# A nanobody against the helix and strand of a Psychromonas ACT domain

The site poses a problem of mixed chemistry: a binder must cover hydrophobic side chains on a helix and a strand while accommodating the charges and backbone polar groups around them. The target is an ACT domain-containing protein from unclassified Psychromonas, possibly a single domain of it. All structures and binding effects here are computed from modelled interfaces rather than measured.

Target: MSNQILLTITGEYHVNLVNMLSEKTHALEGKWLNSKINHIDNQMAGLIKVELDPQHLKQLIDDIKQLGLTVTWMELPPIVEDQVTRFNLSIDAKDRLGLVKDISAVLNDYDLQLQNMECNRIGVPDIGGTVFTSHFHISTVNPLDQDELLKSLQQISTDLVADIKKL

Starting nanobody: DVQLQESGGGSVQAGGSLTLSCTASGLGFGSNIMGWYRQAPGKERELIATIFSSGSASYKDSVQGRFIITRDNTGDNTKSTVTLQMNRLKPEDTAVYYCNTLSSTDGGETWGQGTRVTVSS

Predicted starting complex, target first:
Amino acid sequence: MSNQILLTITGEYHVNLVNMLSEKTHALEGKWLNSKINHIDNQMAGLIKVELDPQHLKQLIDDIKQLGLTVTWMELPPIVEDQVTRFNLSIDAKDRLGLVKDISAVLNDYDLQLQNMECNRIGVPDIGGTVFTSHFHISTVNPLDQDELLKSLQQISTDLVADIKKL
Amino acid sequence: DVQLQESGGGSVQAGGSLTLSCTASGLGFGSNIMGWYRQAPGKERELIATIFSSGSASYKDSVQGRFIITRDNTGDNTKSTVTLQMNRLKPEDTAVYYCNTLSSTDGGETWGQGTRVTVSS
Repeated sequence: MSNQILLTITGEYHVNLVNMLSEKTHALEGKWLNSKINHIDNQMAGLIKVELDPQHLKQLIDDIKQLGLTVTWMELPPIVEDQVTRFNLSIDAKDRLGLVKDISAVLNDYDLQLQNMECNRIGVPDIGGTVFTSHFHISTVNPLDQDELLKSLQQISTDLVADIKKL
Repeated sequence: DVQLQESGGGSVQAGGSLTLSCTASGLGFGSNIMGWYRQAPGKERELIATIFSSGSASYKDSVQGRFIITRDNTGDNTKSTVTLQMNRLKPEDTAVYYCNTLSSTDGGETWGQGTRVTVSS
């Protein structure tokens, strides 16, 4: 039986946000097990896994709401983790419509779990164009033919550069 | 809307037992936590036992080992019944007992109307 809780939090980003959230959790003897927190512009979203005595959950939720954040929660069941292999995948290409869709379709064809994705578009003044940059943290329980994956990604655009590293 | 119906309060002599029941209806699909609070005359309301949808329970030290909280969820997930078995009751357990639920989706609370428990010496 697990007393692990997943918090889903959204709201305005503040420079001290992570510190305030961790302090509220610690004050209730909660253990911050895992988190994924990010912001785009001045808005943040995060997932925080906490081990917490159920009697403190209401107070934690109230404390987070008093910080001005929206929060929902979910009890997490015990999970038996499969042994997975993890990779970092970087993809750069000239930007175009549908690029993220095409990349995602290839990753899906290889049954890769997406653990993290960051994508940005960067103007390049010297050439007057926009470059799509991306970084993926992916995992799989199956063997992965890295060369075949890279070849499939290369077919998306002639200028696409991909690099993969096993972790 | 979530609706709570409490039952099972009453009077008992010290050392006796009572069973409180709380039926919640209108629960959403998300996780929720249900629990029992009590308020003795002149005292602040205090949380004494909680239970997740999964059946995982927690107790305040003053009732640990004497009170047992259990939960039965219906197969259609529209109702839950939480039971508080109170054993070896003491006069200091005299209070109004309130059922409560905390929603996973917005942290909203719903309270029952309360049921009185009186434990005589």

Numbering is sequential along each chain and follows no antibody scheme. Each step changes the nanobody and is compared with the working design, the best so far.

## CDR1 and CDR2 at the start of the helix

Step 1, S58N in CDR2, leaves computed binding essentially level and is not kept. Asparagine stays against target P54 but trades the serine's hydrogen bond to target D53 for one to N3. Elsewhere, a backbone bond to target K58 appears, while the salt bridge to K58 and a bond to the E75 backbone disappear. The exchanges seem to balance.

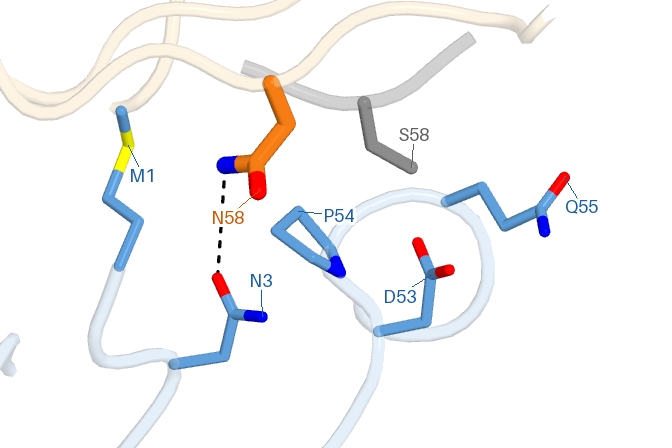
S58N near target N3, D53 and P54, with the old side chain gray, the new one orange and target residues blue. The close-ups each come from a single predicted structure, whose polar contacts are dashed; the text follows the consensus of the predictions, so the two can differ.

Step 2, I33L in CDR1, makes the modelled interaction stronger and is kept. Leucine retains the contacts with target P54 and W73 and also reaches L57. Branching farther from the backbone probably suits this hydrophobic patch, outweighing a lost bond from binder S31 to the target E75 backbone.

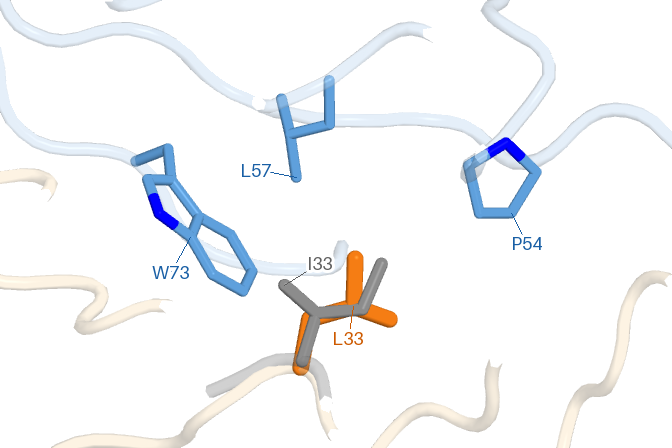
I33L beside target P54, L57 and W73.

Step 3, F52S in CDR2, ranks worse and is dropped. The phenylalanine lies against target N3, I5, P54, L57, W73 and E75; with serine, no reliable complex is predicted. So small a side chain presumably leaves this central surface uncovered.

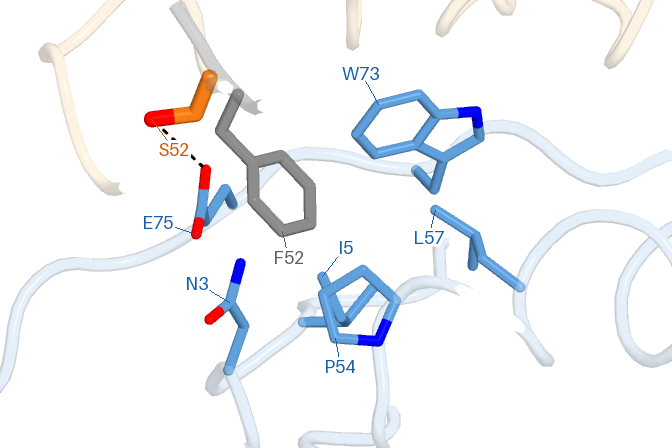
F52S among target I5, P54, L57 and W73.

Step 4, F52L+S56N+L102I, ranks about equally and is set aside. Binder L52 keeps the ring's partners except target L57, and N56 preserves the hydrogen bond to target N3. In CDR3, I102 retains target K58 but loses L57 and W73. New contacts from binder T50 and S53 may compensate, and leucine appears to be a workable filler at 52.

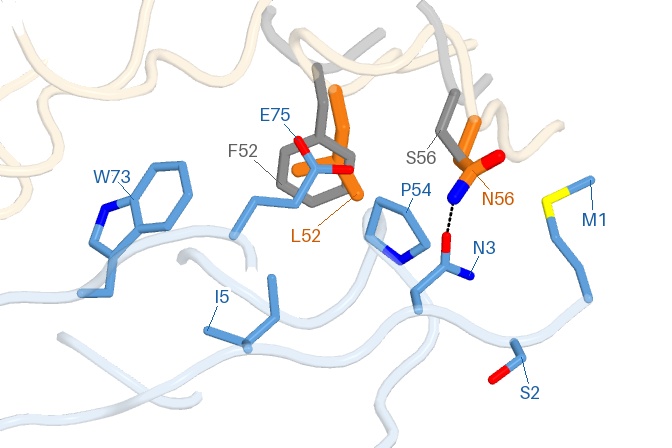
F52L+S56N near target N3, I5, P54 and W73.

## CDR3 along the strand and CDR2 beside the helix

Step 5, S104N in CDR3, brings no appreciable shift in computed binding and is not adopted. Both residues rest against target W73 and bond with it backbone to backbone, so the new amide seems to add nothing.

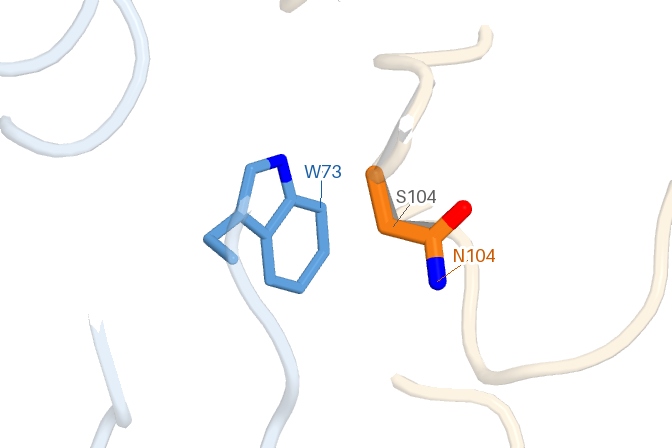
S104N beside target W73.

Step 6, N32R+S58D+S104T, is predicted to bind far worse and is rejected. Originally, binder N32 only grazes target W73, S58 bonds to target D53, and S104 pairs with the W73 backbone. The variant cannot be placed reliably. Aspartate might be repelled by D53, but no single change can be blamed.

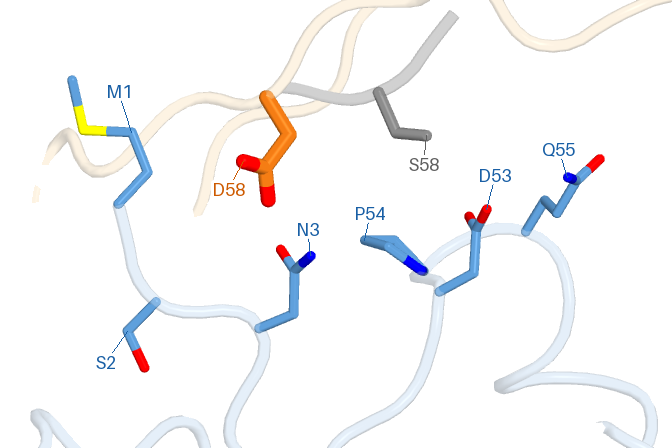
S58D near target D53, P54 and Q55.

Step 7, Y59R in CDR2, leaves the ranking much as it is and is not kept. The tyrosine's backbone bonds to target Q55, whereas arginine makes no lasting contact, suggesting that this bond contributes little.

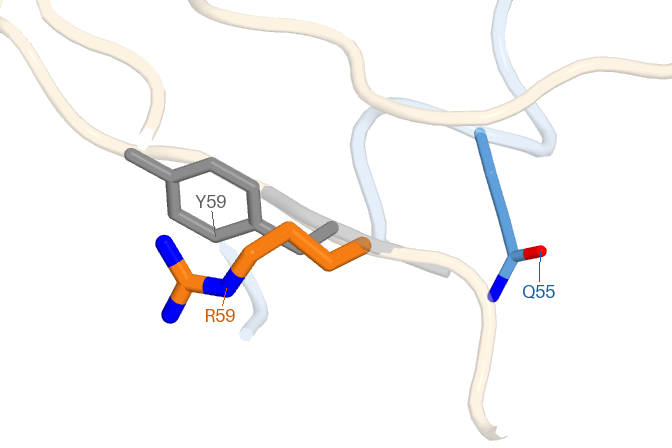
Y59R near target Q55.

Step 8, S103L in CDR3, is predicted to bind about equally well and is set aside. The backbone hydrogen bond to target W73 persists, and binder S31 picks up target M74. Leucine finds no partner of its own, so this position apparently works through its main chain.

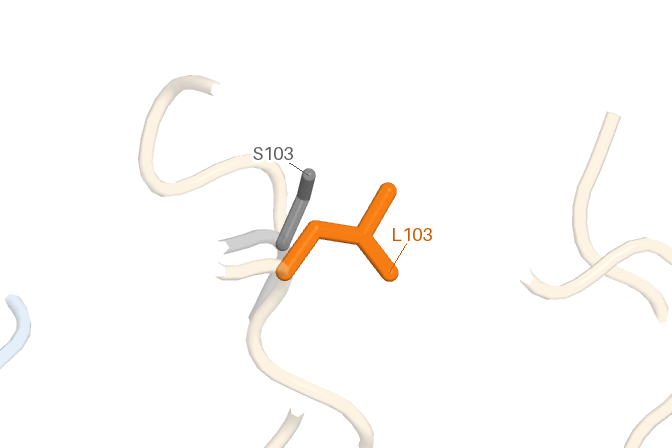
S103L, with no target residue close enough to be drawn.

Step 9, S58R+S103M+E109W, weakens the modelled interaction and is dropped. The original residues meet target D53 and P54, the W73 backbone, and K58, respectively; the variant yields no dependable pose. Crowding at binder position 58 or loss of the acid beside target K58 could be responsible.

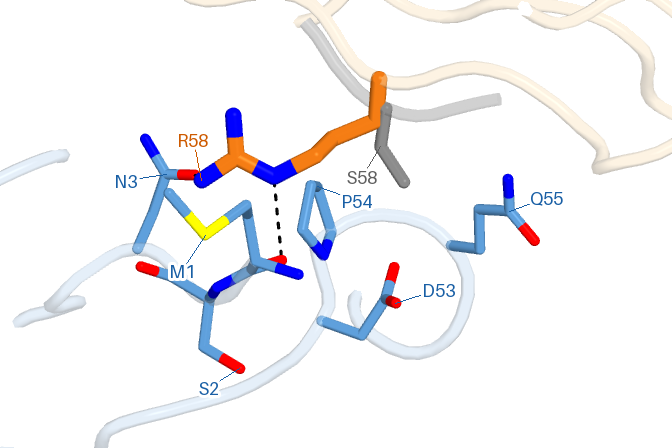
S58R near target N3, D53 and Q55.

Step 10, S104L, sends computed binding down and is not kept. The backbone pairing with target W73 survives, but the side chain moves from W73 to M74. Despite added contacts from binder T50 and S53, leucine seems a poorer fit here than serine or asparagine.

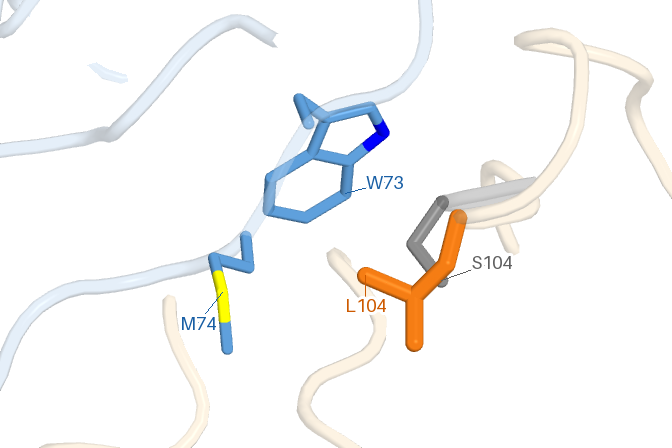
S104L beside target W73 and M74.

Step 11, S104E+D106E+E109D, ranks worse and is discarded. Binder E104 still touches target W73 but loses the backbone pairing, and E106 gives up the backbone bond to target K65. These losses plausibly outweigh a salt bridge from binder D109 to target K58 and the restored bond from binder S31.

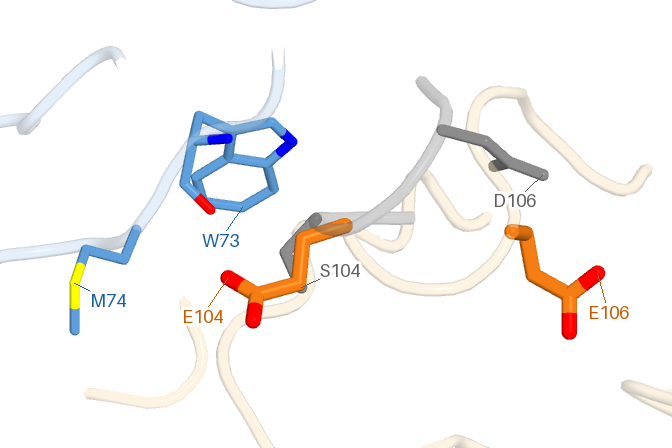
S104E+D106E near target W73 and M74.

Step 12, S104Q, leaves computed binding about level and is not adopted. Glutamine keeps the contact and backbone pairing with target W73 and adds a side-chain bond to that backbone. The extra bond may simply replace one with water.

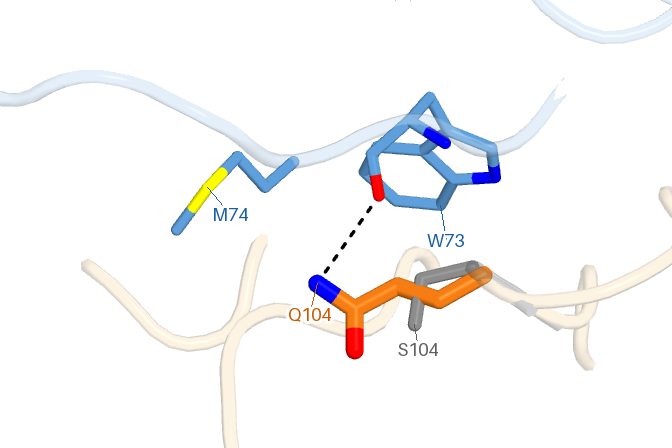
S104Q beside target W73 and M74.

Step 13, S54I+L102N+D106G, makes the modelled interaction far weaker and is rejected. Beforehand, binder S54 bonds to target E75, L102 covers target L57, K58 and W73, and the D106 backbone bonds to target K65. Afterwards no credible pose emerges. Removing a hydroxyl beside an acid, putting an amide on a hydrophobic patch and loosening the loop could each contribute.

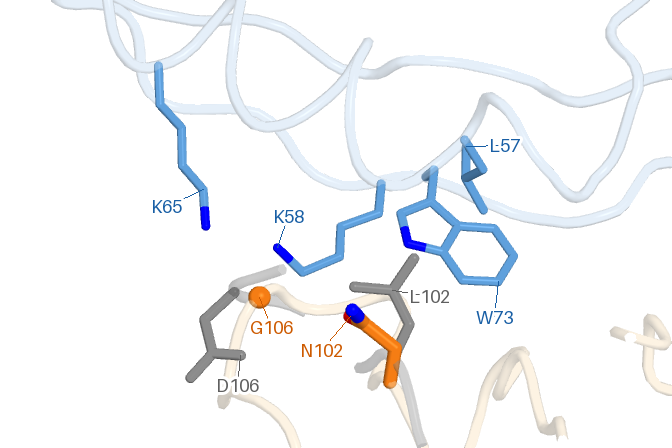
L102N+D106G near target L57, K58, K65 and W73.

## The helix face and the N-terminal loop

Step 14, F52Y, is predicted to bind better and becomes the working design. Tyrosine keeps most of the ring's contacts, exchanges target L57 for D53, and hydrogen-bonds to the backbone of target L52. Its hydroxyl probably anchors the ring while preserving its bulk. Nearby, binder S31 regains its bond to the target E75 backbone, while binder S54 loses E75 and L102 loses target W73.

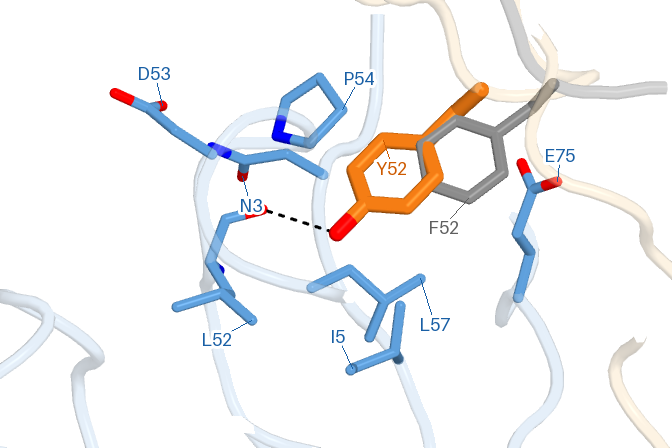
F52Y among target I5, L52, D53 and P54.

Step 15, L33I+S58D+G107S, ranks far worse and is dropped. Binder L33 covers target P54, L57 and W73, S58 sits against P54 and Q55, and G107 only skims the helix. The variant has no trustworthy pose. Reversing step 2 probably costs something, and S58D again accompanies a large loss, though it is never tested alone.

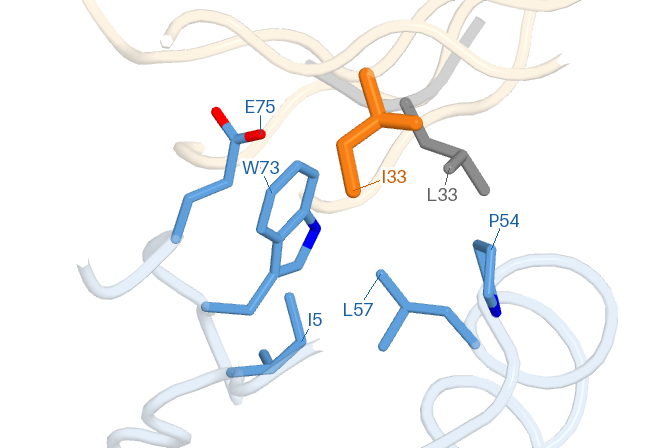
L33I near target P54, L57 and W73.

Step 16, G30N+S56W+L102F, raises computed binding and is kept. Binder position 30 makes no persistent contact before or after. Where S56 only brushes target M1, S2, N3 and P54, tryptophan lies against them and hydrogen-bonds to D53. Binder F102 retains target L57 and K58 and adds I61 and W73. Binder Y37 and N100 gain bonds to K58, while Y52 loses W73. The larger rings plausibly fill open space, but their shares cannot be separated.

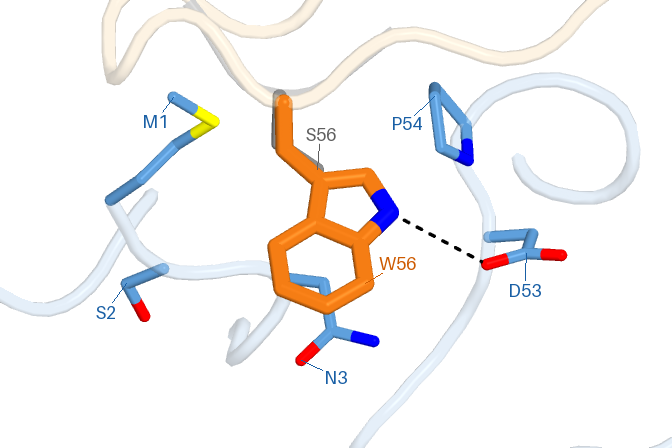
S56W beside target M1, S2, N3, D53 and P54.

## The resulting interface

The best design carries G30N+I33L+F52Y+S56W+L102F. It is predicted to bind far better than the start, with moderate confidence in its interface.

Final nanobody: DVQLQESGGGSVQAGGSLTLSCTASGLGFNSNLMGWYRQAPGKERELIATIYSSGWASYKDSVQGRFIITRDNTGDNTKSTVTLQMNRLKPEDTAVYYCNTFSSTDGGETWGQGTRVTVSS

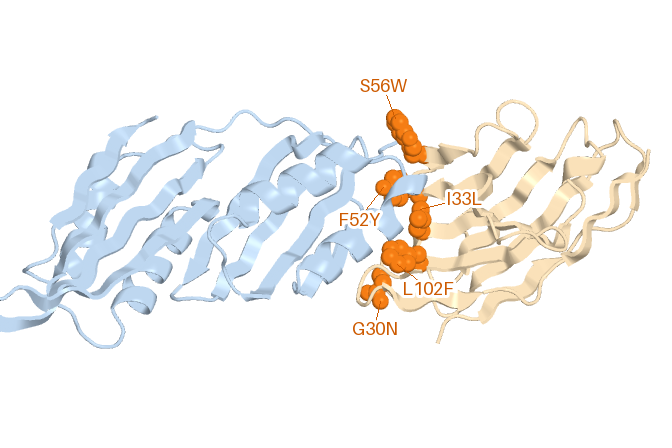
The whole final complex, with the target pale blue, the binder pale orange and side chains that differ from the start as orange spheres.

## What the target wants

The predictions favor hydrophobic cover over target I5, P54, L57 and W73, supplied by leucine at binder position 33 and a bulky residue at 52, best of all a tyrosine that bonds to the target backbone. Tryptophan at 56, against the target's N-terminal loop, and phenylalanine at 102, against its helix, are favored as part of a combined change.

Binder positions 103 and 104 hold target W73 through backbone hydrogen bonds. Position 103 tolerates leucine, while 104 suits serine, asparagine or glutamine. Polar partners complete the modelled rim: binder S31, S53 and S54 for target E75, binder Y37, N100 and E109 for target K58, and the binder D106 backbone for target K65.

The predictions disfavor serine at binder position 52 and leucine at 104. On the weaker evidence of combined changes, they also argue against a charge at 58, a polar residue at 102, and substitutions that break CDR3's backbone bonds to the target.